# Tuning a minibinder against a Brevibacterium pyrophosphohydrolase

The target is a nucleoside triphosphate pyrophosphohydrolase family protein from Brevibacterium.

Target sequence: MSKATDVREFMTACEQPVREQPTVISDVEKWERFCMLTEEFSEHKQALTALKQANENHSPSGIKDAMTELADSLVDMVYIILGTAHAYGLDFDELWGAVHRNNLTKIDPETGLVLKVNGKVQKPEGYVPVDLRSLIYPPKH

Starting binder: RRKKRSEKMKKVAKRVEEVIKKVPPDASPSEVLDIFFDLYIKLIDEFDLDSEEMSELRDLMADILRSLE

All structures and binding effects described here are computed predictions, and none has been measured.

## Helix 2 and the target's W31

Each mutant is compared with its parent, the best design so far. In the starting binder, F36, F37 and Y40 all lie against target W31. F37 also meets target F34, while Y40 touches target C35 and T38 and hydrogen-bonds to E39. What do F36Y, F37Y and Y40M do together?

Result: Computed binding goes down sharply, and the binder cannot be placed reliably on the target. Adding hydroxyls to a hydrophobic cluster while removing the ring at position 40 may spoil its fit.

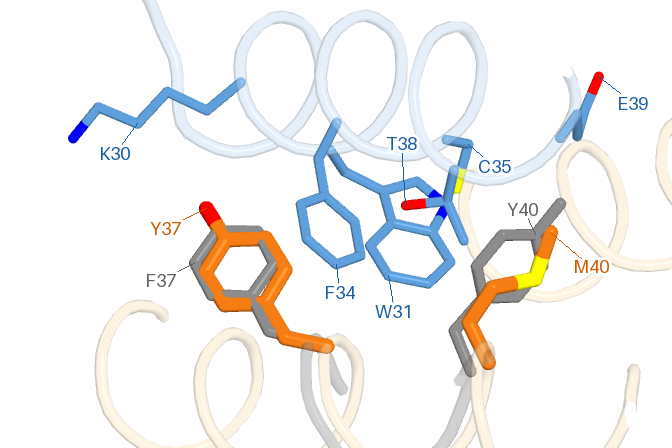
Binder swaps Y40M and F37Y near target W31, F34 and E39, with old side chains gray, new ones orange and target residues blue. Throughout, dashed lines are the polar contacts of just the one model drawn; the discussion ignores those that don't recur across predictions.

Binder F36 rests on target W31, whereas L49 and S51 only graze target Q46 and E43, respectively. How does a mutant with F36W, L49V and S51E fare?

Result: It ranks far lower than the parent. W36 still meets target W31, V49 has no lasting contact, and E51 sits near target E43. Repulsion between these acids probably contributes.

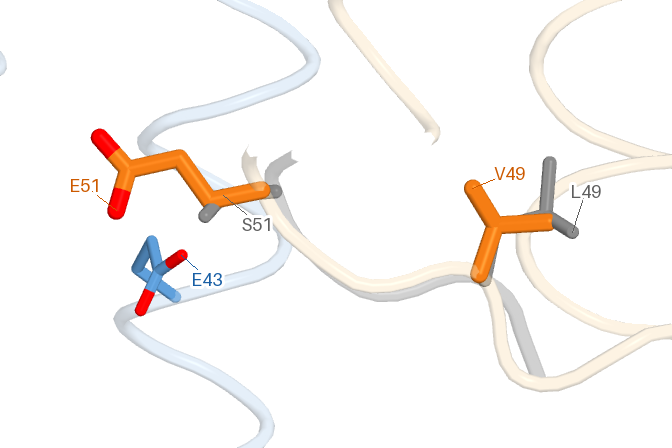
Binder swaps S51E and L49V, shown with target E43.

Suppose S51 stays, and F36W, beside target W31, is paired with L49I in the loop near target Q46. What happens?

Result: The mutant scores below the parent, though by less than the previous one. W36 keeps its contact with target W31, and I49 finds no stable partner. The indole may be too bulky, or a beta-branched residue may suit the loop poorly.

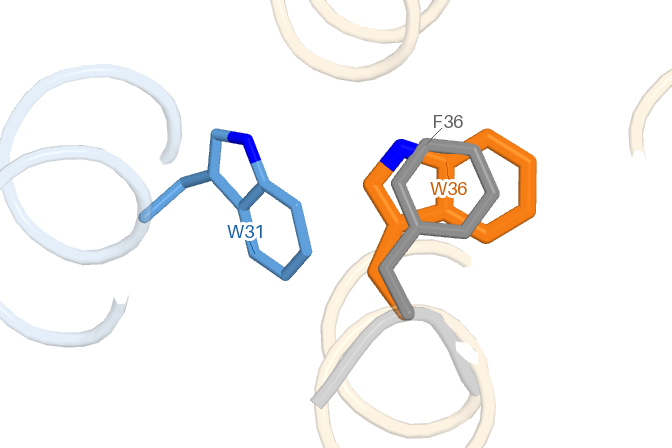
Binder swap F36W beside target W31.

Binder Y40 spans target W31, C35, T38 and E39, while S51 just reaches E43. What follows from Y40V with S51K?

Result: Predicted affinity decreases greatly. K51 forms salt bridges with target E40 and E43, but V40 reaches only W31 and F34. Favorable charges at the edge apparently cannot replace the tyrosine's broad coverage of the center.

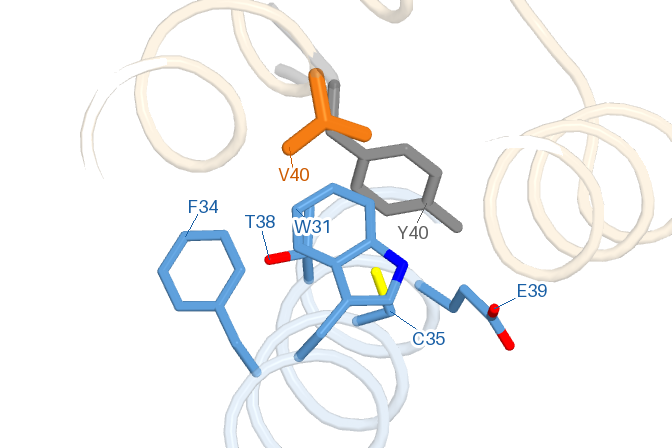
Binder swap Y40V with target W31, F34, C35, T38 and E39.

## Along the target helix, from D27 to K45

Binder P29 brushes target D27, and D45 pairs with target K45. Binder R58 lies on target C35, forms a salt bridge with E39 and has a backbone hydrogen bond with W31. Where do P29A, D45P and R58H leave the design?

Result: The combination is predicted to be very damaging. A29 touches target D27, and H58 keeps the W31 and C35 contacts while hydrogen-bonding to E39. Binder M54 gains target T38, but P45 loses the salt bridge. Proline, lacking a backbone NH, may also distort helix 2.

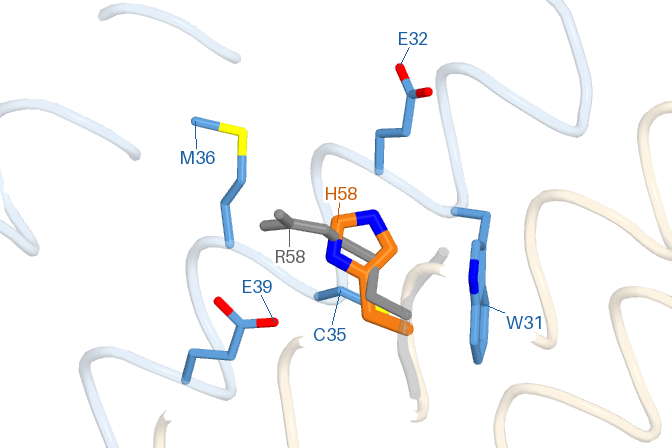
Binder swap R58H with target W31, C35 and E39.

Binder F37 sits against target W31 and F34, and I44 skims T38 and S42. What is the effect of F37I with I44G?

Result: This mutant ranks far lower. I37 retains both aromatic partners, while G44 makes no consistent contact. Binder M54 leaves target S42, and S51 settles against target E43. Glycine may loosen the helix, and isoleucine may fit the rings less well.

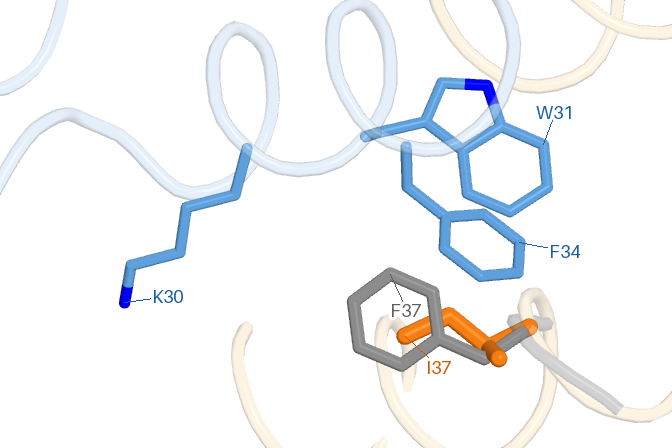
Binder swap F37I with target K30, W31 and F34.

Binder S30 has a backbone hydrogen bond with target D27, L33 nestles among target D27, K30 and W31, and Y40 stretches from W31 to E39. How do S30G, L33K and Y40Q compare with the parent?

Result: They score far below it, and no dependable bound arrangement emerges. Two large hydrophobic surfaces become polar, which probably leaves target W31 poorly covered.

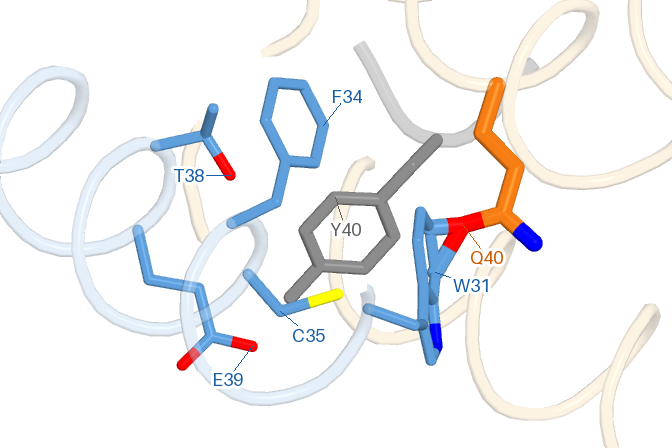
Binder swap Y40Q with target W31, C35, T38 and E39.

Binder S30 bonds to target D27, R58 pairs with target E39, and A62 lightly contacts target V28 and W31. What comes of S30V, R58K and A62E?

Result: Computed binding goes down steeply. V30 loses target D27, and K58 loses the E39 salt bridge. E62 presses against target V28, W31 and the similarly charged E32. Among other shifts, binder R66 stops pairing with E32, suggesting that the added acid disturbs this region.

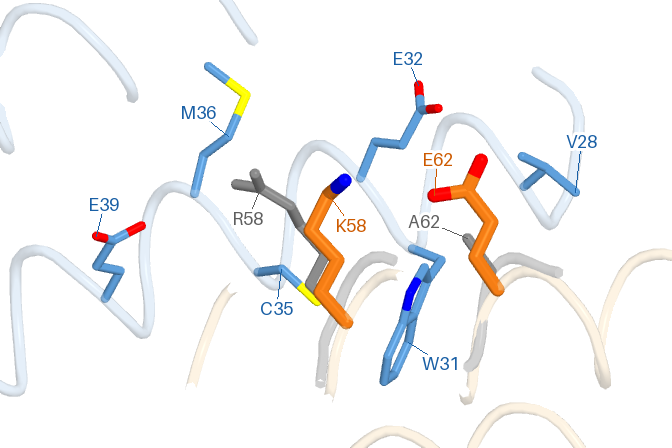
Binder swaps R58K and A62E with target V28, W31, E32 and E39.

## The aromatic patch and helix 3

Binder F36 contacts target W31, I41 contacts target F34, and Y40 hydrogen-bonds to target E39. What if all three take different nonpolar side chains through F36L, Y40F and I41F?

Result: Predicted affinity decreases markedly, and the binder's position becomes uncertain. Shape seems to matter beyond hydrophobicity, although the blame cannot be assigned to one swap.

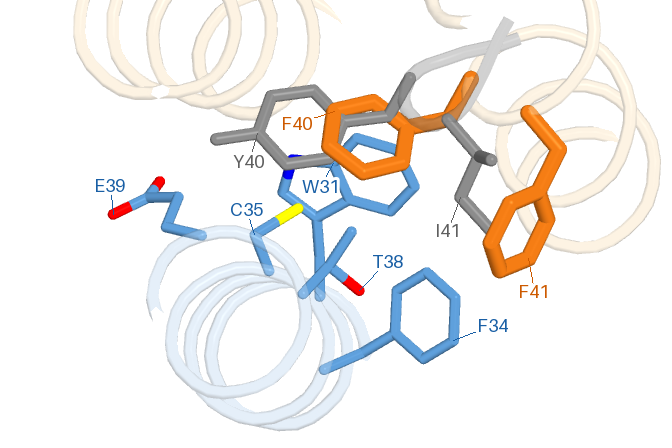
Binder swaps Y40F and I41F with target W31, F34 and E39.

Binder F36 covers target W31, M54 lies along target E39 and S42, and R58 meets target W31, C35 and E39. What do the smaller side chains of F36L, M54A and R58A bring?

Result: The mutant ranks far lower and yields no convincing complex. Trimming both helices at once may remove too much packing.

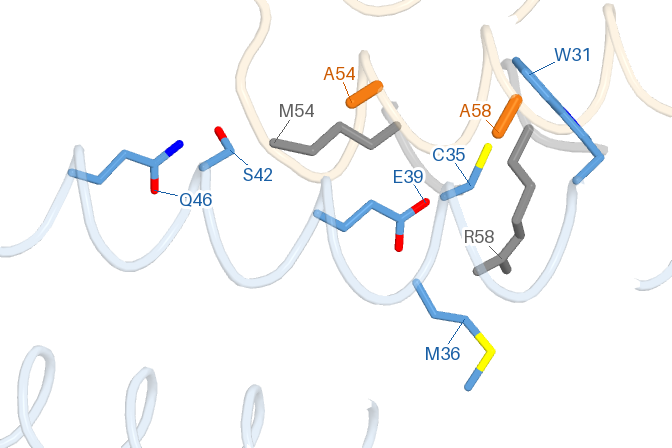
Binder swaps R58A and M54A with target C35, E39 and S42.

Binder F36 and F37 both touch target W31, and R58 pairs with target E39. How does the design respond to F36R, F37Q and R58K?

Result: These swaps are predicted to be severely damaging, leaving the binding mode unresolved. The likeliest cause is the replacement of two phenyl rings with charged or polar groups beside the target's aromatic patch.

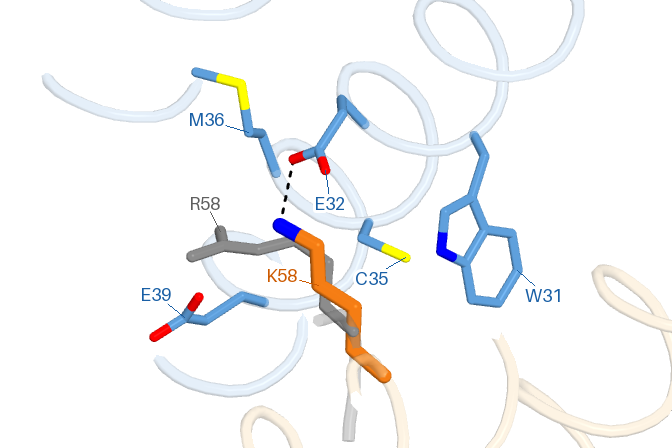
Binder swap R58K with target W31, C35 and E39.

Binder L33 and F36 also share target W31, while M54 contacts target E39 and S42. What about L33R, F36E and M54F?

Result: The mutant scores far below the parent, with no trustworthy placement on the target. Burying charges beside a tryptophan is probably costly, and any separate effect of F54 is hidden.

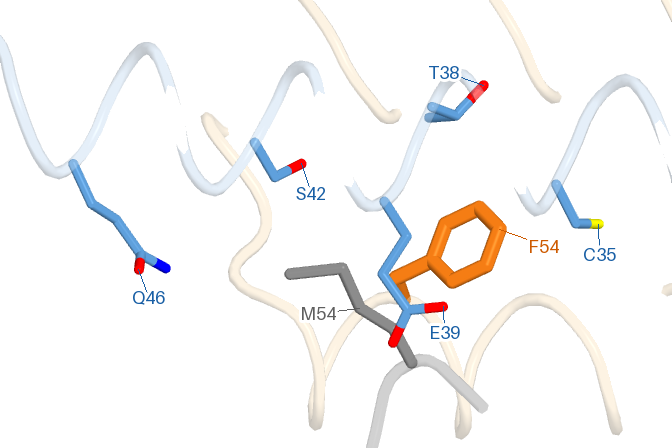
Binder swap M54F with target T38, E39 and S42.

Binder F36 and M61 approach target W31 from different helices. What happens when one grows and the other shrinks, in F36W with M61G?

Result: Computed binding goes down a long way. W36 stays on target W31, but G61 hardly reaches it. Binder R58 gains target M36, while L33 loses target K30 and W31, and S30 loses its bond to D27. The larger ring apparently cannot fill in for the missing methionine.

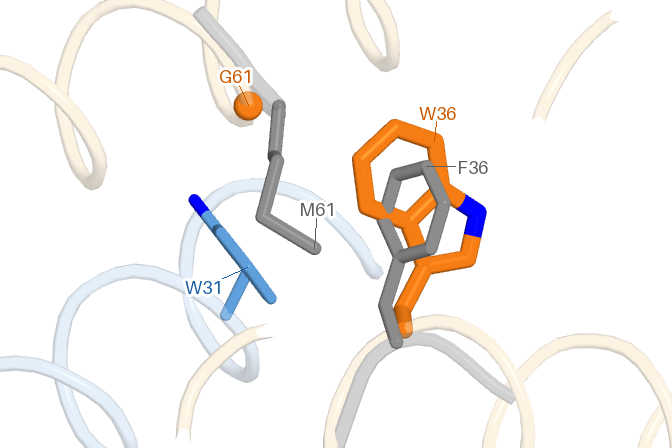
Binder swaps F36W and M61G around target W31.

## The acidic sites D27, E32 and E39

Binder P29 is at the fringe of target D27, and R58 forms its salt bridge with target E39. How do P29D and R58A fare?

Result: They rank far lower. D29 puts a negative charge beside target D27, while A58 keeps only W31 and C35. Contacts shift elsewhere, with binder S30 and Y40 losing their hydrogen bonds. Repulsion at D27 is a plausible cause, though this pair does not isolate it.

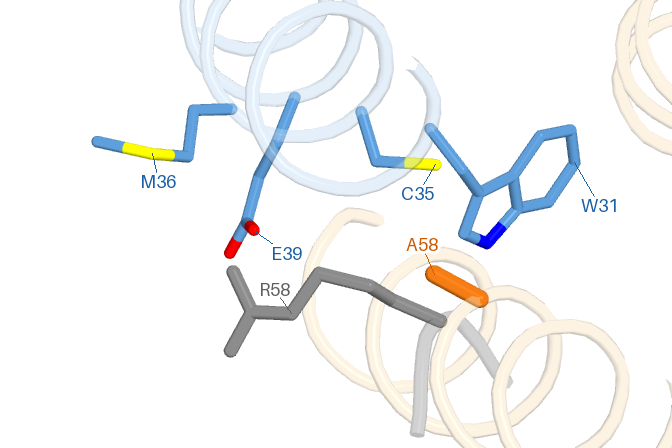
Binder swap R58A with target W31, C35 and E39.

Take binder P29 again, with its faint contact to target D27, along with D45, the partner of target K45. What do P29S and D45E do?

Result: Predicted affinity increases, and this mutant replaces the starting design as the parent. S29 sits against target D27 and hydrogen-bonds to it, while E45 has no persistent contact. A small hydroxyl donor suits a carboxylate, so serine probably contributes, although the swaps are not tested separately.

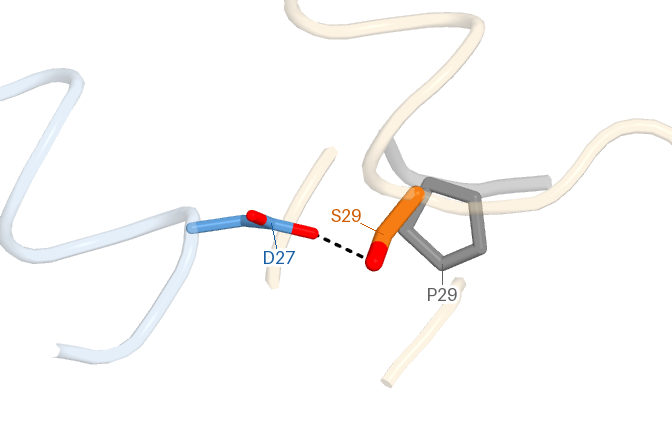
Binder swap P29S beside target D27.

In the new parent, R58 pairs with target E39, and R66 pairs with target E32 while leaning on V28. What is the effect of R58K with R66L?

Result: The pair is predicted to be tolerated, ranking about level with the parent, and is not carried forward. K58 keeps target W31 and C35, and L66 keeps V28. Neither forms a salt bridge, which suggests that those charge pairs add little overall.

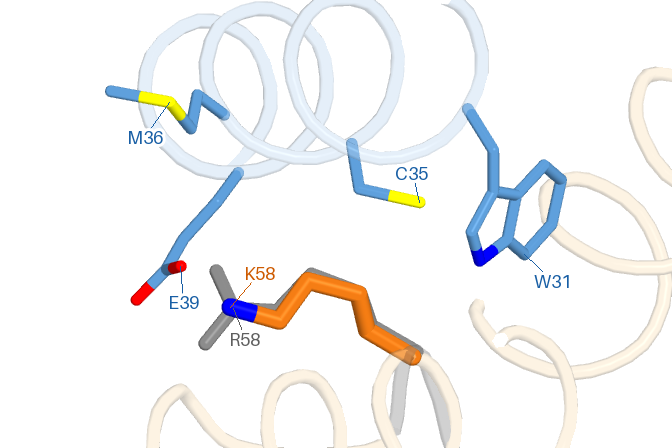
Binder swap R58K with target W31, C35, M36 and E39.

Binder F37 contacts target W31 and F34, I41 contacts F34, and R58 contacts W31, C35 and E39. Where does a mutant with F37M, I41L and R58A rank?

Result: It ranks higher and becomes the parent. M37 and L41 retain their aromatic partners. A58 gives up the salt bridge but keeps target C35 and the backbone bond with W31, and binder M54 gains target T38. Methionine and leucine may fit the rings more comfortably, though the contacts do not reveal which swap helps. Earlier losses involving R58A probably depend on the swaps that accompany it.

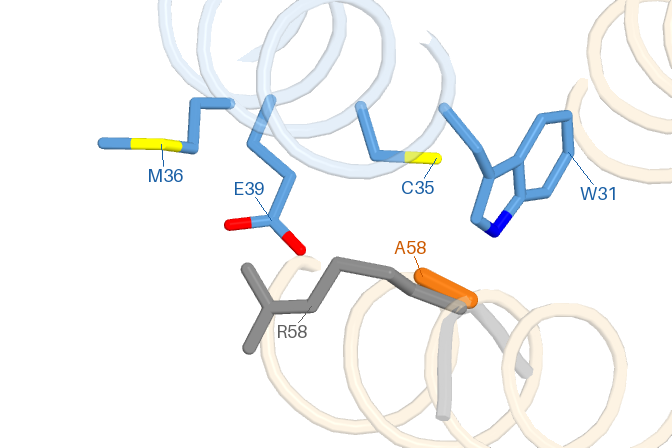
Binder swap R58A with target W31, C35, M36 and E39.

Binder S29 hydrogen-bonds to target D27, S55 grazes target E39, and E69 rests on target V28 and bonds to its backbone. What follows from S29D, S55T and E69K?

Result: Computed binding goes down sharply, so the parent stays. T55 gains a hydrogen bond to target E39, but K69 leaves V28 and only brushes D27. Binder D29 faces target D27, and S30 loses its bond there. The same pattern appears with P29D, strengthening the case for repulsion.

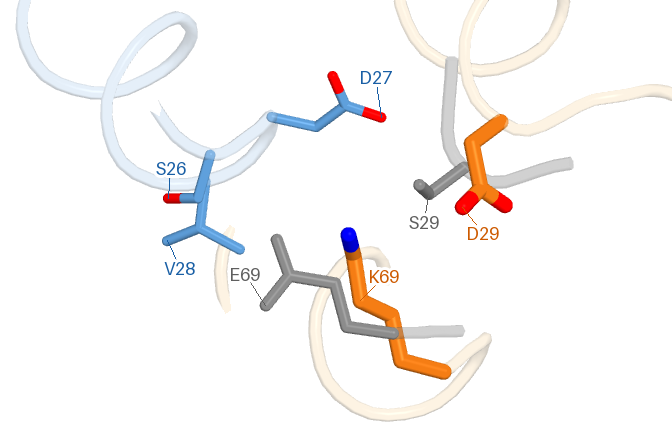
Binder swaps E69K and S29D with target S26, D27 and V28.

## The interface as a whole

The best design carries P29S, F37M, I41L, D45E and R58A. It ranks far higher than the start, and its interface is predicted with confidence.

Final binder: RRKKRSEKMKKVAKRVEEVIKKVPPDASSSEVLDIFMDLYLKLIEEFDLDSEEMSELADLMADILRSLE

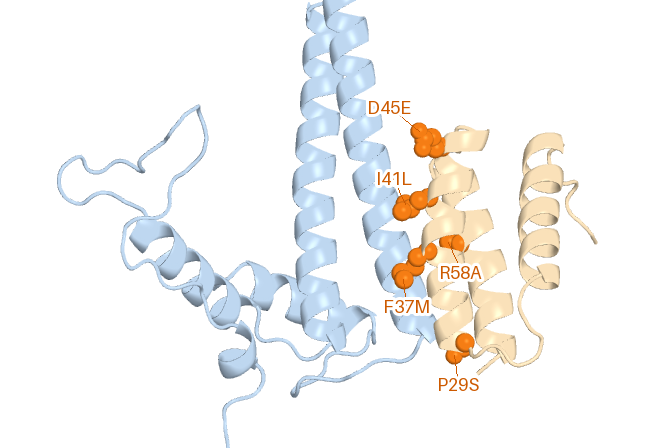
The final complex, with the target pale blue, the binder pale orange and side chains that differ from the start as orange spheres.

The predictions favor a closely fitted hydrophobic surface around target W31 and F34, supplied by binder L33, F36, M37, Y40, L41, M61 and L65. Phenylalanine at 36 and tyrosine at 40 are the safest choices, since every mutant that changes either ranks lower, though always alongside other swaps. Methionine at 37 and leucine at 41 are favored together with alanine at 58, which is enough to touch target C35. Binder M54 extends the packing over target T38, E39 and S42.

Around this core, the modelled interface uses hydrogen bonds: binder S29 and S30 to target D27, binder S51 to target E43, and binder E69 to the backbone of target V28. The salt bridges from binder positions 45, 58 and 66 appear dispensable.

With the caution that every swap comes in a combination, the predictions argue against acids at binder positions 29, 51 and 62, which face target D27, E43 and E32. They also disfavor new glycines or prolines in the contacting helices, and charged side chains in the cluster around target W31.